# Designing a nanobody against a DUF433 domain protein

The surface this nanobody covered had two parts: a stretch of strands and a turn near the target's N-terminus, and a largely hydrophobic helical face beside it. The target was a DUF433 domain-containing protein from the Terrabacteria group. Every structure and outcome here was predicted by computer, and none was measured.

Target sequence: MALTVAPERVPLEPDAHGALRVAGTRIPLDTVIAAFNQGASPEEIALSYPSLELADIYAIIAYYLRHRPTVDAYLEAQDRLAQEARERYGVNETSRQIRERLLARRLAD

Starting nanobody: QVQLQESGGGLVQPGGSLRLSCAASGTINSGRSHGWYRQAPGKERELVASIYAGGIILYAESVEGRFTISRDNVKNTLYLQMNSLKPEDTAMYYCRDYYYDSWGQGTQVTVSS

Here is the predicted structure of the unmutated complex.
């Protein structure tokens, strides 16, 4: 049987609020890239986040390495959203709780 | 809060093309993320294409290769170029600003012979 080489999609999808997560999981792109930039190998990341498939981690890191300015700009924009949420609702809430509260208020308006 | 206004919908034959526009009262640029969604009667609203801060682009599998999302920072406008349209693309199309979580009113696309 001959090998067919088809393009593969980068395993990313938006959550309900437009943030990128690893496809089929609730793990944000931010989490994978932060771990990688702190020196974790894809194998170490997979051990830390059992819902992630190793192949997906490698695919995401490969995408990142080819598109660093683009992904870094995305991550900076996400950090700005989190910073704005903390300034509005205080520092004692988790970033996810704050983000969901902000998005709920925007939808209610 | 940003206001969004879609335009460019209409009736088109299968295989045809349309370009949707979304004008924003705020800035559309590489620091912001936007998307196009669609909703057919009786179905849930689904993602069609997104463009994120920094330029990451995602397409729904059903439209990849046929649709192109883009933005024009000078005109403050988001676009969706739709080629090779199929009856299955018939829906109300909405643009979305992820930062403000704001939606436009929608523009109808109908693909019918």
């Amino acid at each position: 049987m001959a090998l067919t080489v088809a393009p593969e999609r980068v395993p990313l999808e938006p959550d309900a609020h437009g943030a990128l997560r690893v496809a089929g999981t609730r793990i944000p792109l931010d989490t994978v890239i932060a771990a990688f930039n702190q020196g974790a190998s894809p194998e170490e990341i997979a051990l830390s986040y059992p819902s992630l498939e190793l192949a997906d981690i490698y695919a995401i890191i490969a995408y990142y390495l080819r598109h660093r300015p683009t992904v870094d700009a995305y991550l900076e924009a996400q950090d700005r959203l989190a910073q704005e949420a903390r300034e509005r609702y205080g520092v004692n809430e988790t970033s996810r709780q704050i983000r969901e509260r902000l998005l709920a208020r925007r939808l209610a308006d | 809060q940003v206001q969004l206004q879609e335009s460019g919908g209409g009736l088109v034959q299968p295989g045809g093309s349309l370009r949707l526009s979304c004008a924003a009262s705020g800035t559309i640029n590489s620091g912001r993320s936007h998307g196009w969604y669609r909703q057919a009667p009786g179905k849930e609203r689904e993602l069609v294409a997104s463009i994120y801060a920094g330029g990451i682009i995602l397409y729904a599998e059903s439209v990849e290769g046929r649709f192109t999302i883009s933005r024009d920072n000078v005109k403050n406008t988001l676009y969706l170029q739709m080629n090779s349209l199929k009856p299955e693309d018939t829906a109300m199309y909405y643009c979305r600003d992820y930062y403000y979580d704001s939606w436009g009113q929608g523009t109808q696309v109908t693909v019918s012979s």

In the starting model, the binder's CDR2 laid Y52, I56 and L58 around target L20, while framework L47 rested on target P14. In CDR3, binder R96 and Y98 met the target's turn at A16 and G18. Target R9 formed a salt bridge with binder E64 and a hydrogen bond with the backbone of binder Y59. Each design was built on the best one so far, called the parent sequence, and compared with it.

1. For the Y52->A/I56->M design, predicted affinity declined. Binder Y52 had lain against target P14, G18, L20 and Y74, and binder I56 against target L20, V71 and Y74. The variant could not be placed reliably. Losing a ring while swapping a branched side chain for a flexible one may have loosened this hydrophobic cluster.

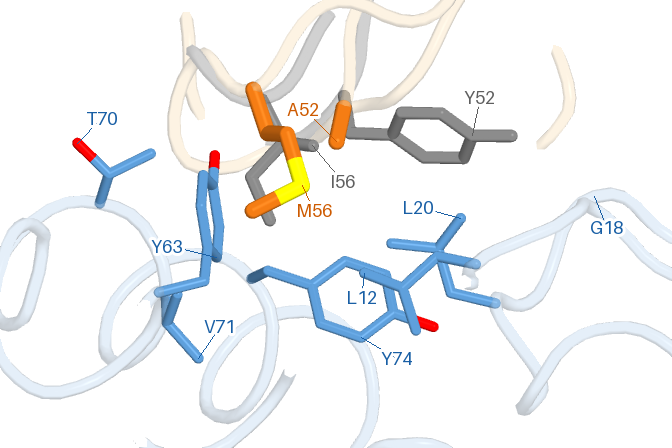
Y52->A/I56->M on the earlier pose near target L20, V71 and Y74, with old side chains gray, new ones orange and target residues blue. In every panel, a dashed line is a polar contact in that particular model; only those that persist from model to model count as bonds in the text.

2. Modeled next was Y52->P/G55->L, which appeared to impair binding. Proline removed the same ring and restricted the binder's backbone, while leucine added bulk where G55 had only grazed target T70. No dependable pose emerged, and either replacement could have distorted CDR2.

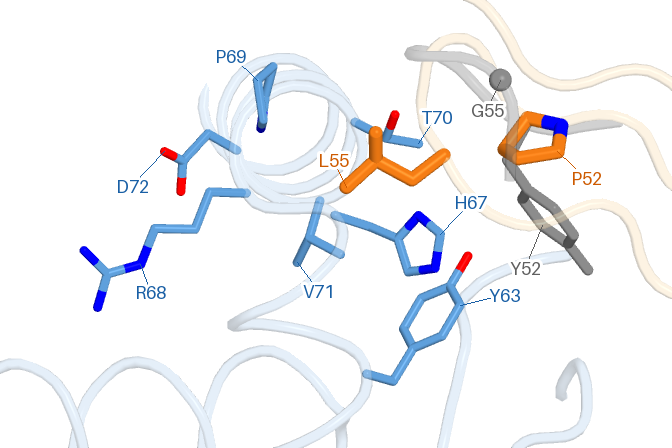
Y52->P/G55->L on the earlier pose near target P69, T70 and V71.

3. The affinity prediction for R96->G was a decline from the parent sequence. Binder R96 had donated a hydrogen bond to the backbone of target A16. Glycine has no side chain to reach that far, a plausible reason why the binder's position became uncertain.

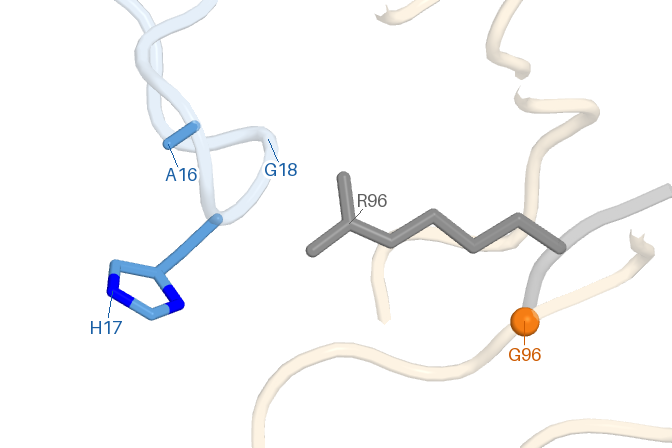
R96->G beside target A16, H17 and G18.

4. With G55->A/L58->F, computed affinity fell. Binder G55 had skimmed target T70, and binder L58 had fitted against target L12 and L20. Both replacements added bulk, so crowding was possible, though there was no trustworthy pose to confirm it.

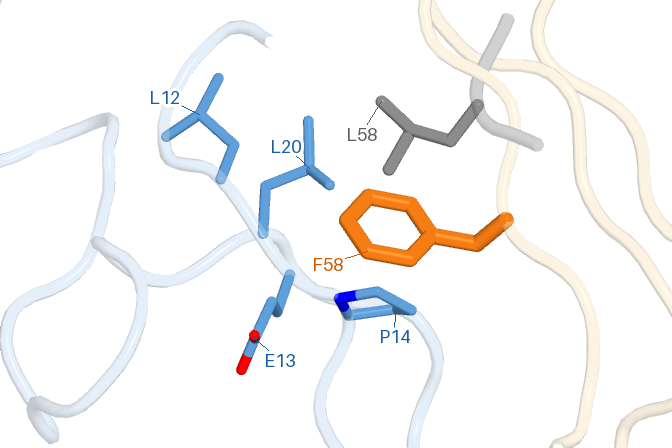
L58->F beside target L12, E13, P14 and L20.

5. In the model, Y52->T/I56->L appeared to weaken binding. Threonine was probably too short to span target P14 and Y74 as tyrosine had, and leucine moved the branch point of the side chain facing target L20 and V71. The binder's placement was unresolved, and the starting nanobody remained the parent sequence.

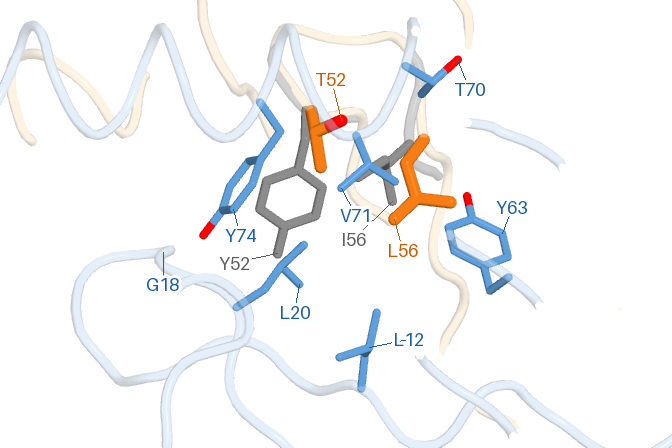
Y52->T/I56->L on the earlier pose near target G18, L20, V71 and Y74.

6. The prediction for R32->V/Y100->W was an improvement in affinity over the parent sequence. In CDR1, R32 had made no stable contact, whereas valine settled against target L81, a natural pairing of aliphatic side chains. Binder position 100, in CDR3, had no lasting contact before or after. The valine contact offered an explanation, but neither replacement was tested alone. Both were carried forward.

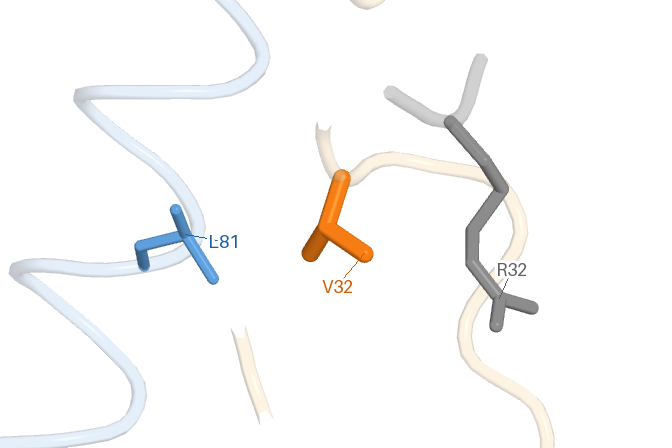
R32->V beside target L81.

7. For S33->A, predicted affinity improved greatly. This CDR1 serine had hydrogen-bonded to the backbone of target G18. Alanine nestled against that glycine instead, and binder Y52 regained the contact with target P14 seen in the starting model. A hydroxyl must shed water to enter an interface, and this one's hydrogen bond may not have repaid the cost. A33 joined the parent sequence.

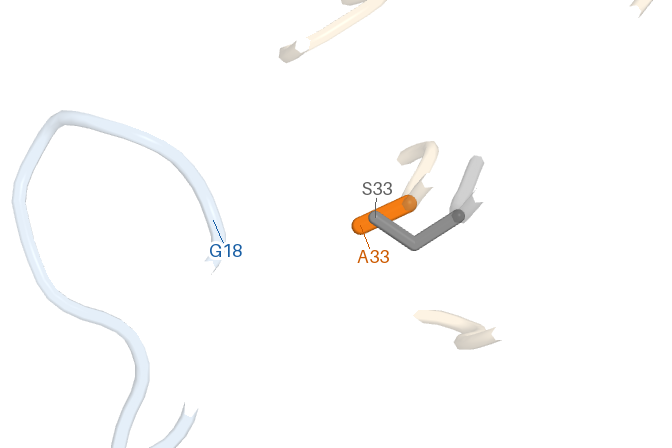
S33->A beside target G18.

8. When G55->D was modeled, it appeared to impair binding. Aspartate brushed target T70 as lightly as glycine had, while binder L58 lost contact with target L12. Glycine may have allowed a CDR2 shape that a side chain disturbed, which would also fit the earlier designs carrying leucine or alanine here.

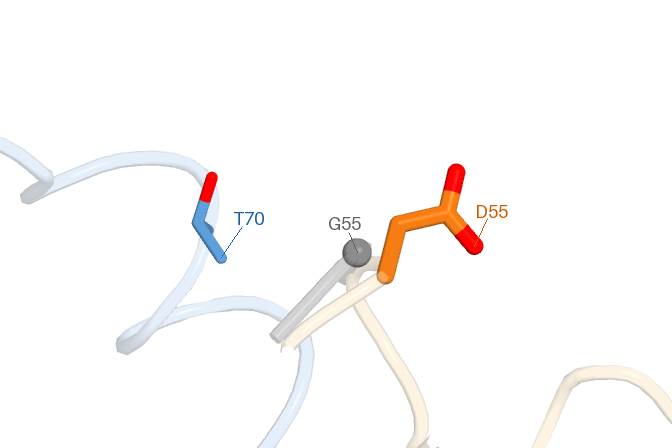
G55->D beside target T70.

9. The affinity forecast for I56->H/R96->V was a steep decline from the parent sequence. A polar ring replaced the isoleucine facing target L20, V71 and Y74, and valine could not supply arginine's hydrogen bond to target A16. With two contact regions altered together, no reliable pose was found.

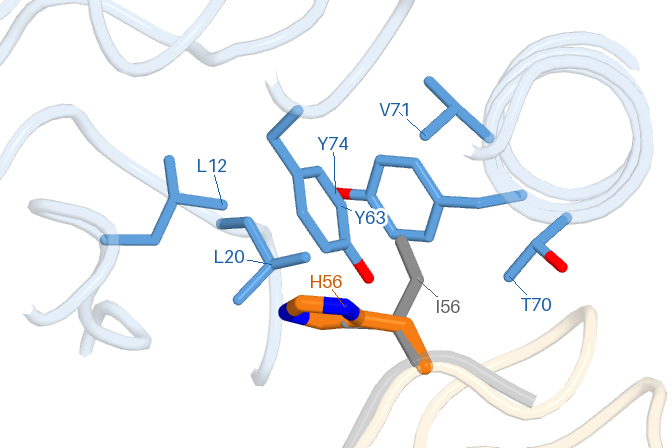
I56->H on the earlier pose near target L20, V71 and Y74.

10. For G54->T/I56->F, computed affinity dropped sharply. Binder G54 had lightly touched target T70, A73 and Y74, close to where binder I56 sat. The new complex was uncertain, but two larger side chains may have left CDR2 too little room against the helix.

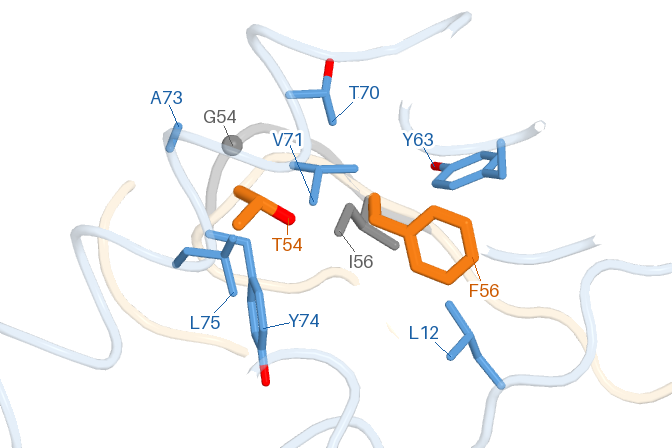
G54->T/I56->F on the earlier pose near target T70, V71, A73 and Y74.

11. Modeling R96->E suggested severely impaired binding. Glutamate reversed the charge and could not donate arginine's hydrogen bond to the backbone of target A16, and the binder had no well-defined placement. Together with the glycine result, this pointed to a need for a long hydrogen-bond donor.

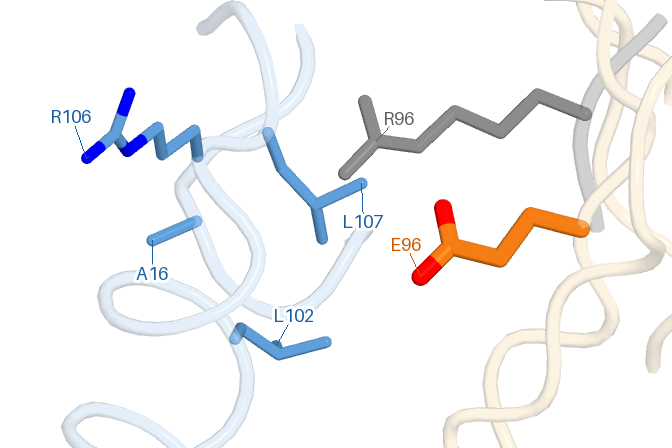
R96->E with target A16, L102, R106 and L107.

12. The prediction for Y52->F was a loss of affinity relative to the parent sequence. Binder Y52 had contacted target P14, L20 and Y74, but the pose shifted and phenylalanine lay against target E44 and L47. Binder Y99 also lost its contact with target L81. Only a hydroxyl had been removed, so a polar group on this ring may have helped to specify the site.

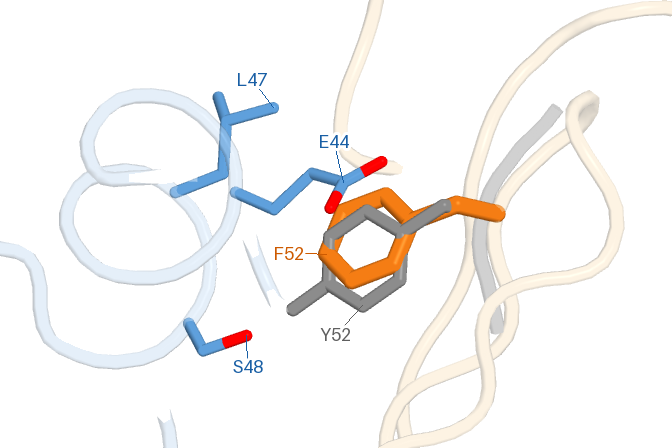
Y52->F near target E44, L47 and S48, with the old binder laid onto the new pose.

13. With G31->V/Y98->G, predicted affinity fell steeply. Binder G31 had only skirted target A77 and L81, while binder Y98 had covered target H17 and G18. No convincing pose remained. Stripping the ring from the turn could have been responsible, as could adding bulk beside the helix.

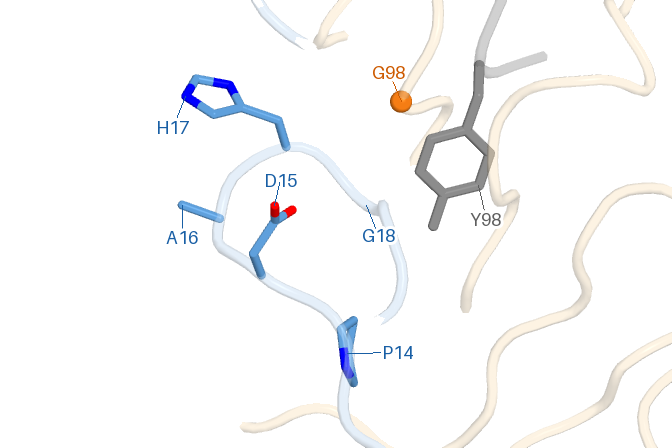
Y98->G beside target P14, H17 and G18.

14. Modeled here was H34->Y/Y52->H, which appeared to enhance binding. Binder H52 kept tyrosine's contacts with target L20 and Y74, gave up target P14, and both touched target G18 and hydrogen-bonded to its backbone. Binder A53 also gained contact with target Y74. Histidine's compact, polar ring may have suited a spot where exposed backbone bordered hydrophobic side chains. Binder position 34, in CDR1, made no consistent contact either way, but could have helped indirectly. Both replacements entered the parent sequence.

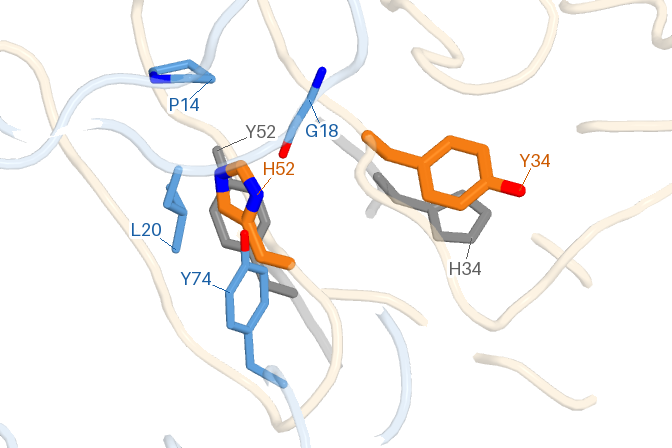
H34->Y/Y52->H with target P14, G18, L20 and Y74.

15. The affinity forecast for Y59->F/D101->Y was a large decline from the parent sequence. Binder F59 kept the backbone hydrogen bond to target R9. In CDR3, D101 had lacked a steady partner, whereas tyrosine leaned on target H17 and hydrogen-bonded to it. However, binder A33 lost target G18 and binder H52 lost target Y74, suggesting that the central fit had suffered.

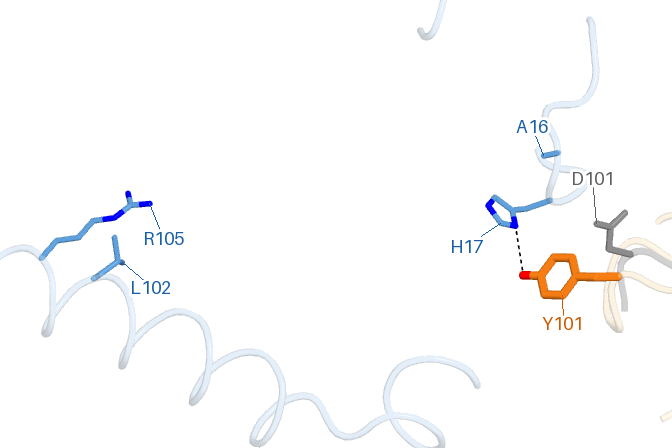
D101->Y with target A16, H17, L102 and R105.

16. For A53->M/D101->E, computed affinity declined heavily. Binder position 53 traded target Y74 for A77, Q78 and L81, and binder E101 gained a hydrogen bond to target H17. Binder H52 picked up target P14 but lost Y74, while binder A33 and L58 lost target G18 and L20, respectively. The longer side chains may have propped the binder away from its central contacts.

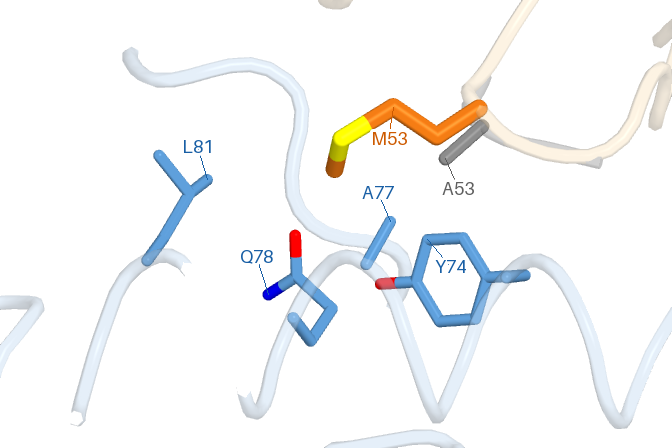
A53->M beside target Y74, A77, Q78 and L81.

17. In the model, W100->H appeared to leave binding about the same. Neither ring at this CDR3 position engaged the target consistently, which probably explained the tolerance. The parent sequence kept tryptophan.

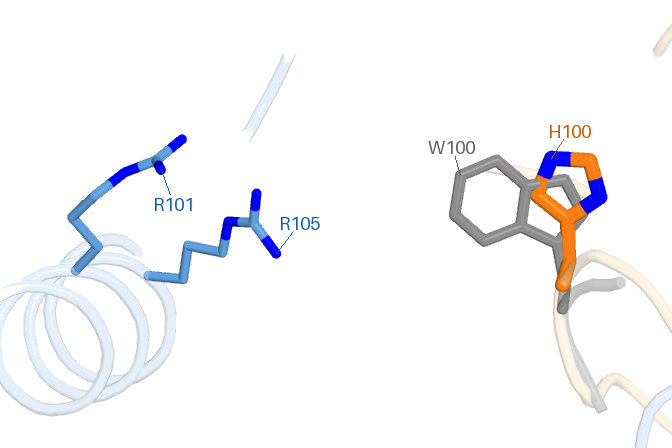
W100->H with target R101 and R105.

18. The prediction for G54->E/Y98->L was a large drop in affinity from the parent sequence. Glutamate put charge and bulk where glycine had grazed target T70, A73 and Y74, and leucine replaced the flat ring lying over target P14, H17 and G18. Either could have hurt, and the pose was too uncertain to say more.

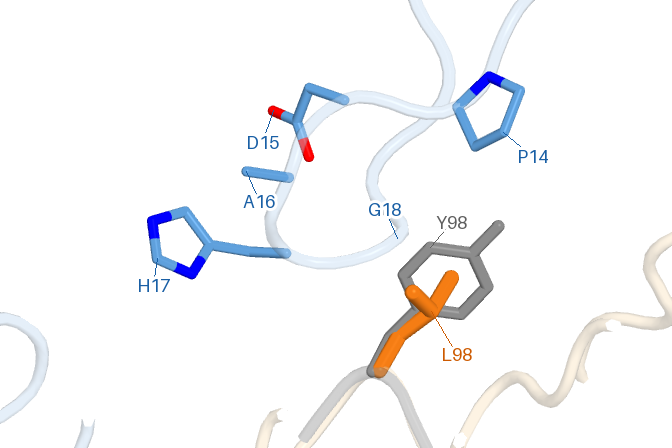
Y98->L on the earlier pose near target P14, H17 and G18.

The best overall was design 14, carrying R32->V/S33->A/H34->Y/Y52->H/Y100->W. It was predicted to bind far better than the starting nanobody, and its interface was modeled with confidence.

Final nanobody: QVQLQESGGGLVQPGGSLRLSCAASGTINSGVAYGWYRQAPGKERELVASIHAGGIILYAESVEGRFTISRDNVKNTLYLQMNSLKPEDTAMYYCRDYYWDSWGQGTQVTVSS

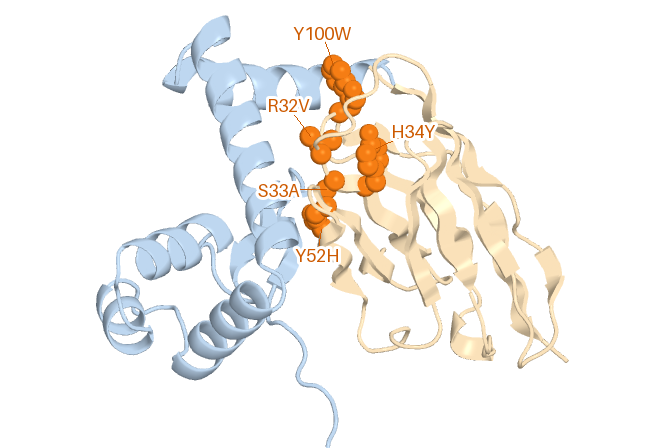
The final complex, with the target pale blue, the binder pale orange and side chains that differ from the start as orange spheres.

Against this target, the predictions favored a close fit around target G18, L20 and Y74. On the binder, that meant alanine at 33, a ring with a polar group at 52 (histidine did best, alongside Y34), and the branched hydrophobic side chains of I56 and L58. Binder positions 53 to 55 were best left small. The target's turn was served by the hydrogen-bond donor R96 and the aromatic Y98 of the binder. At the edges, binder V32 and Y99 met target L81, while binder E64 and the Y59 backbone held target R9.

The predictions disfavored replacing binder R96, removing the ring or its polar group at 52, and putting aspartate at 55. Designs that changed binder A53, G54, I56, L58 or Y98 also fared worse, though always with a second replacement present. New contacts from binder position 101 to target H17 did not compensate in designs that lost central ones, so the models favored protecting the fit at target G18, L20 and Y74 before reaching for more surface.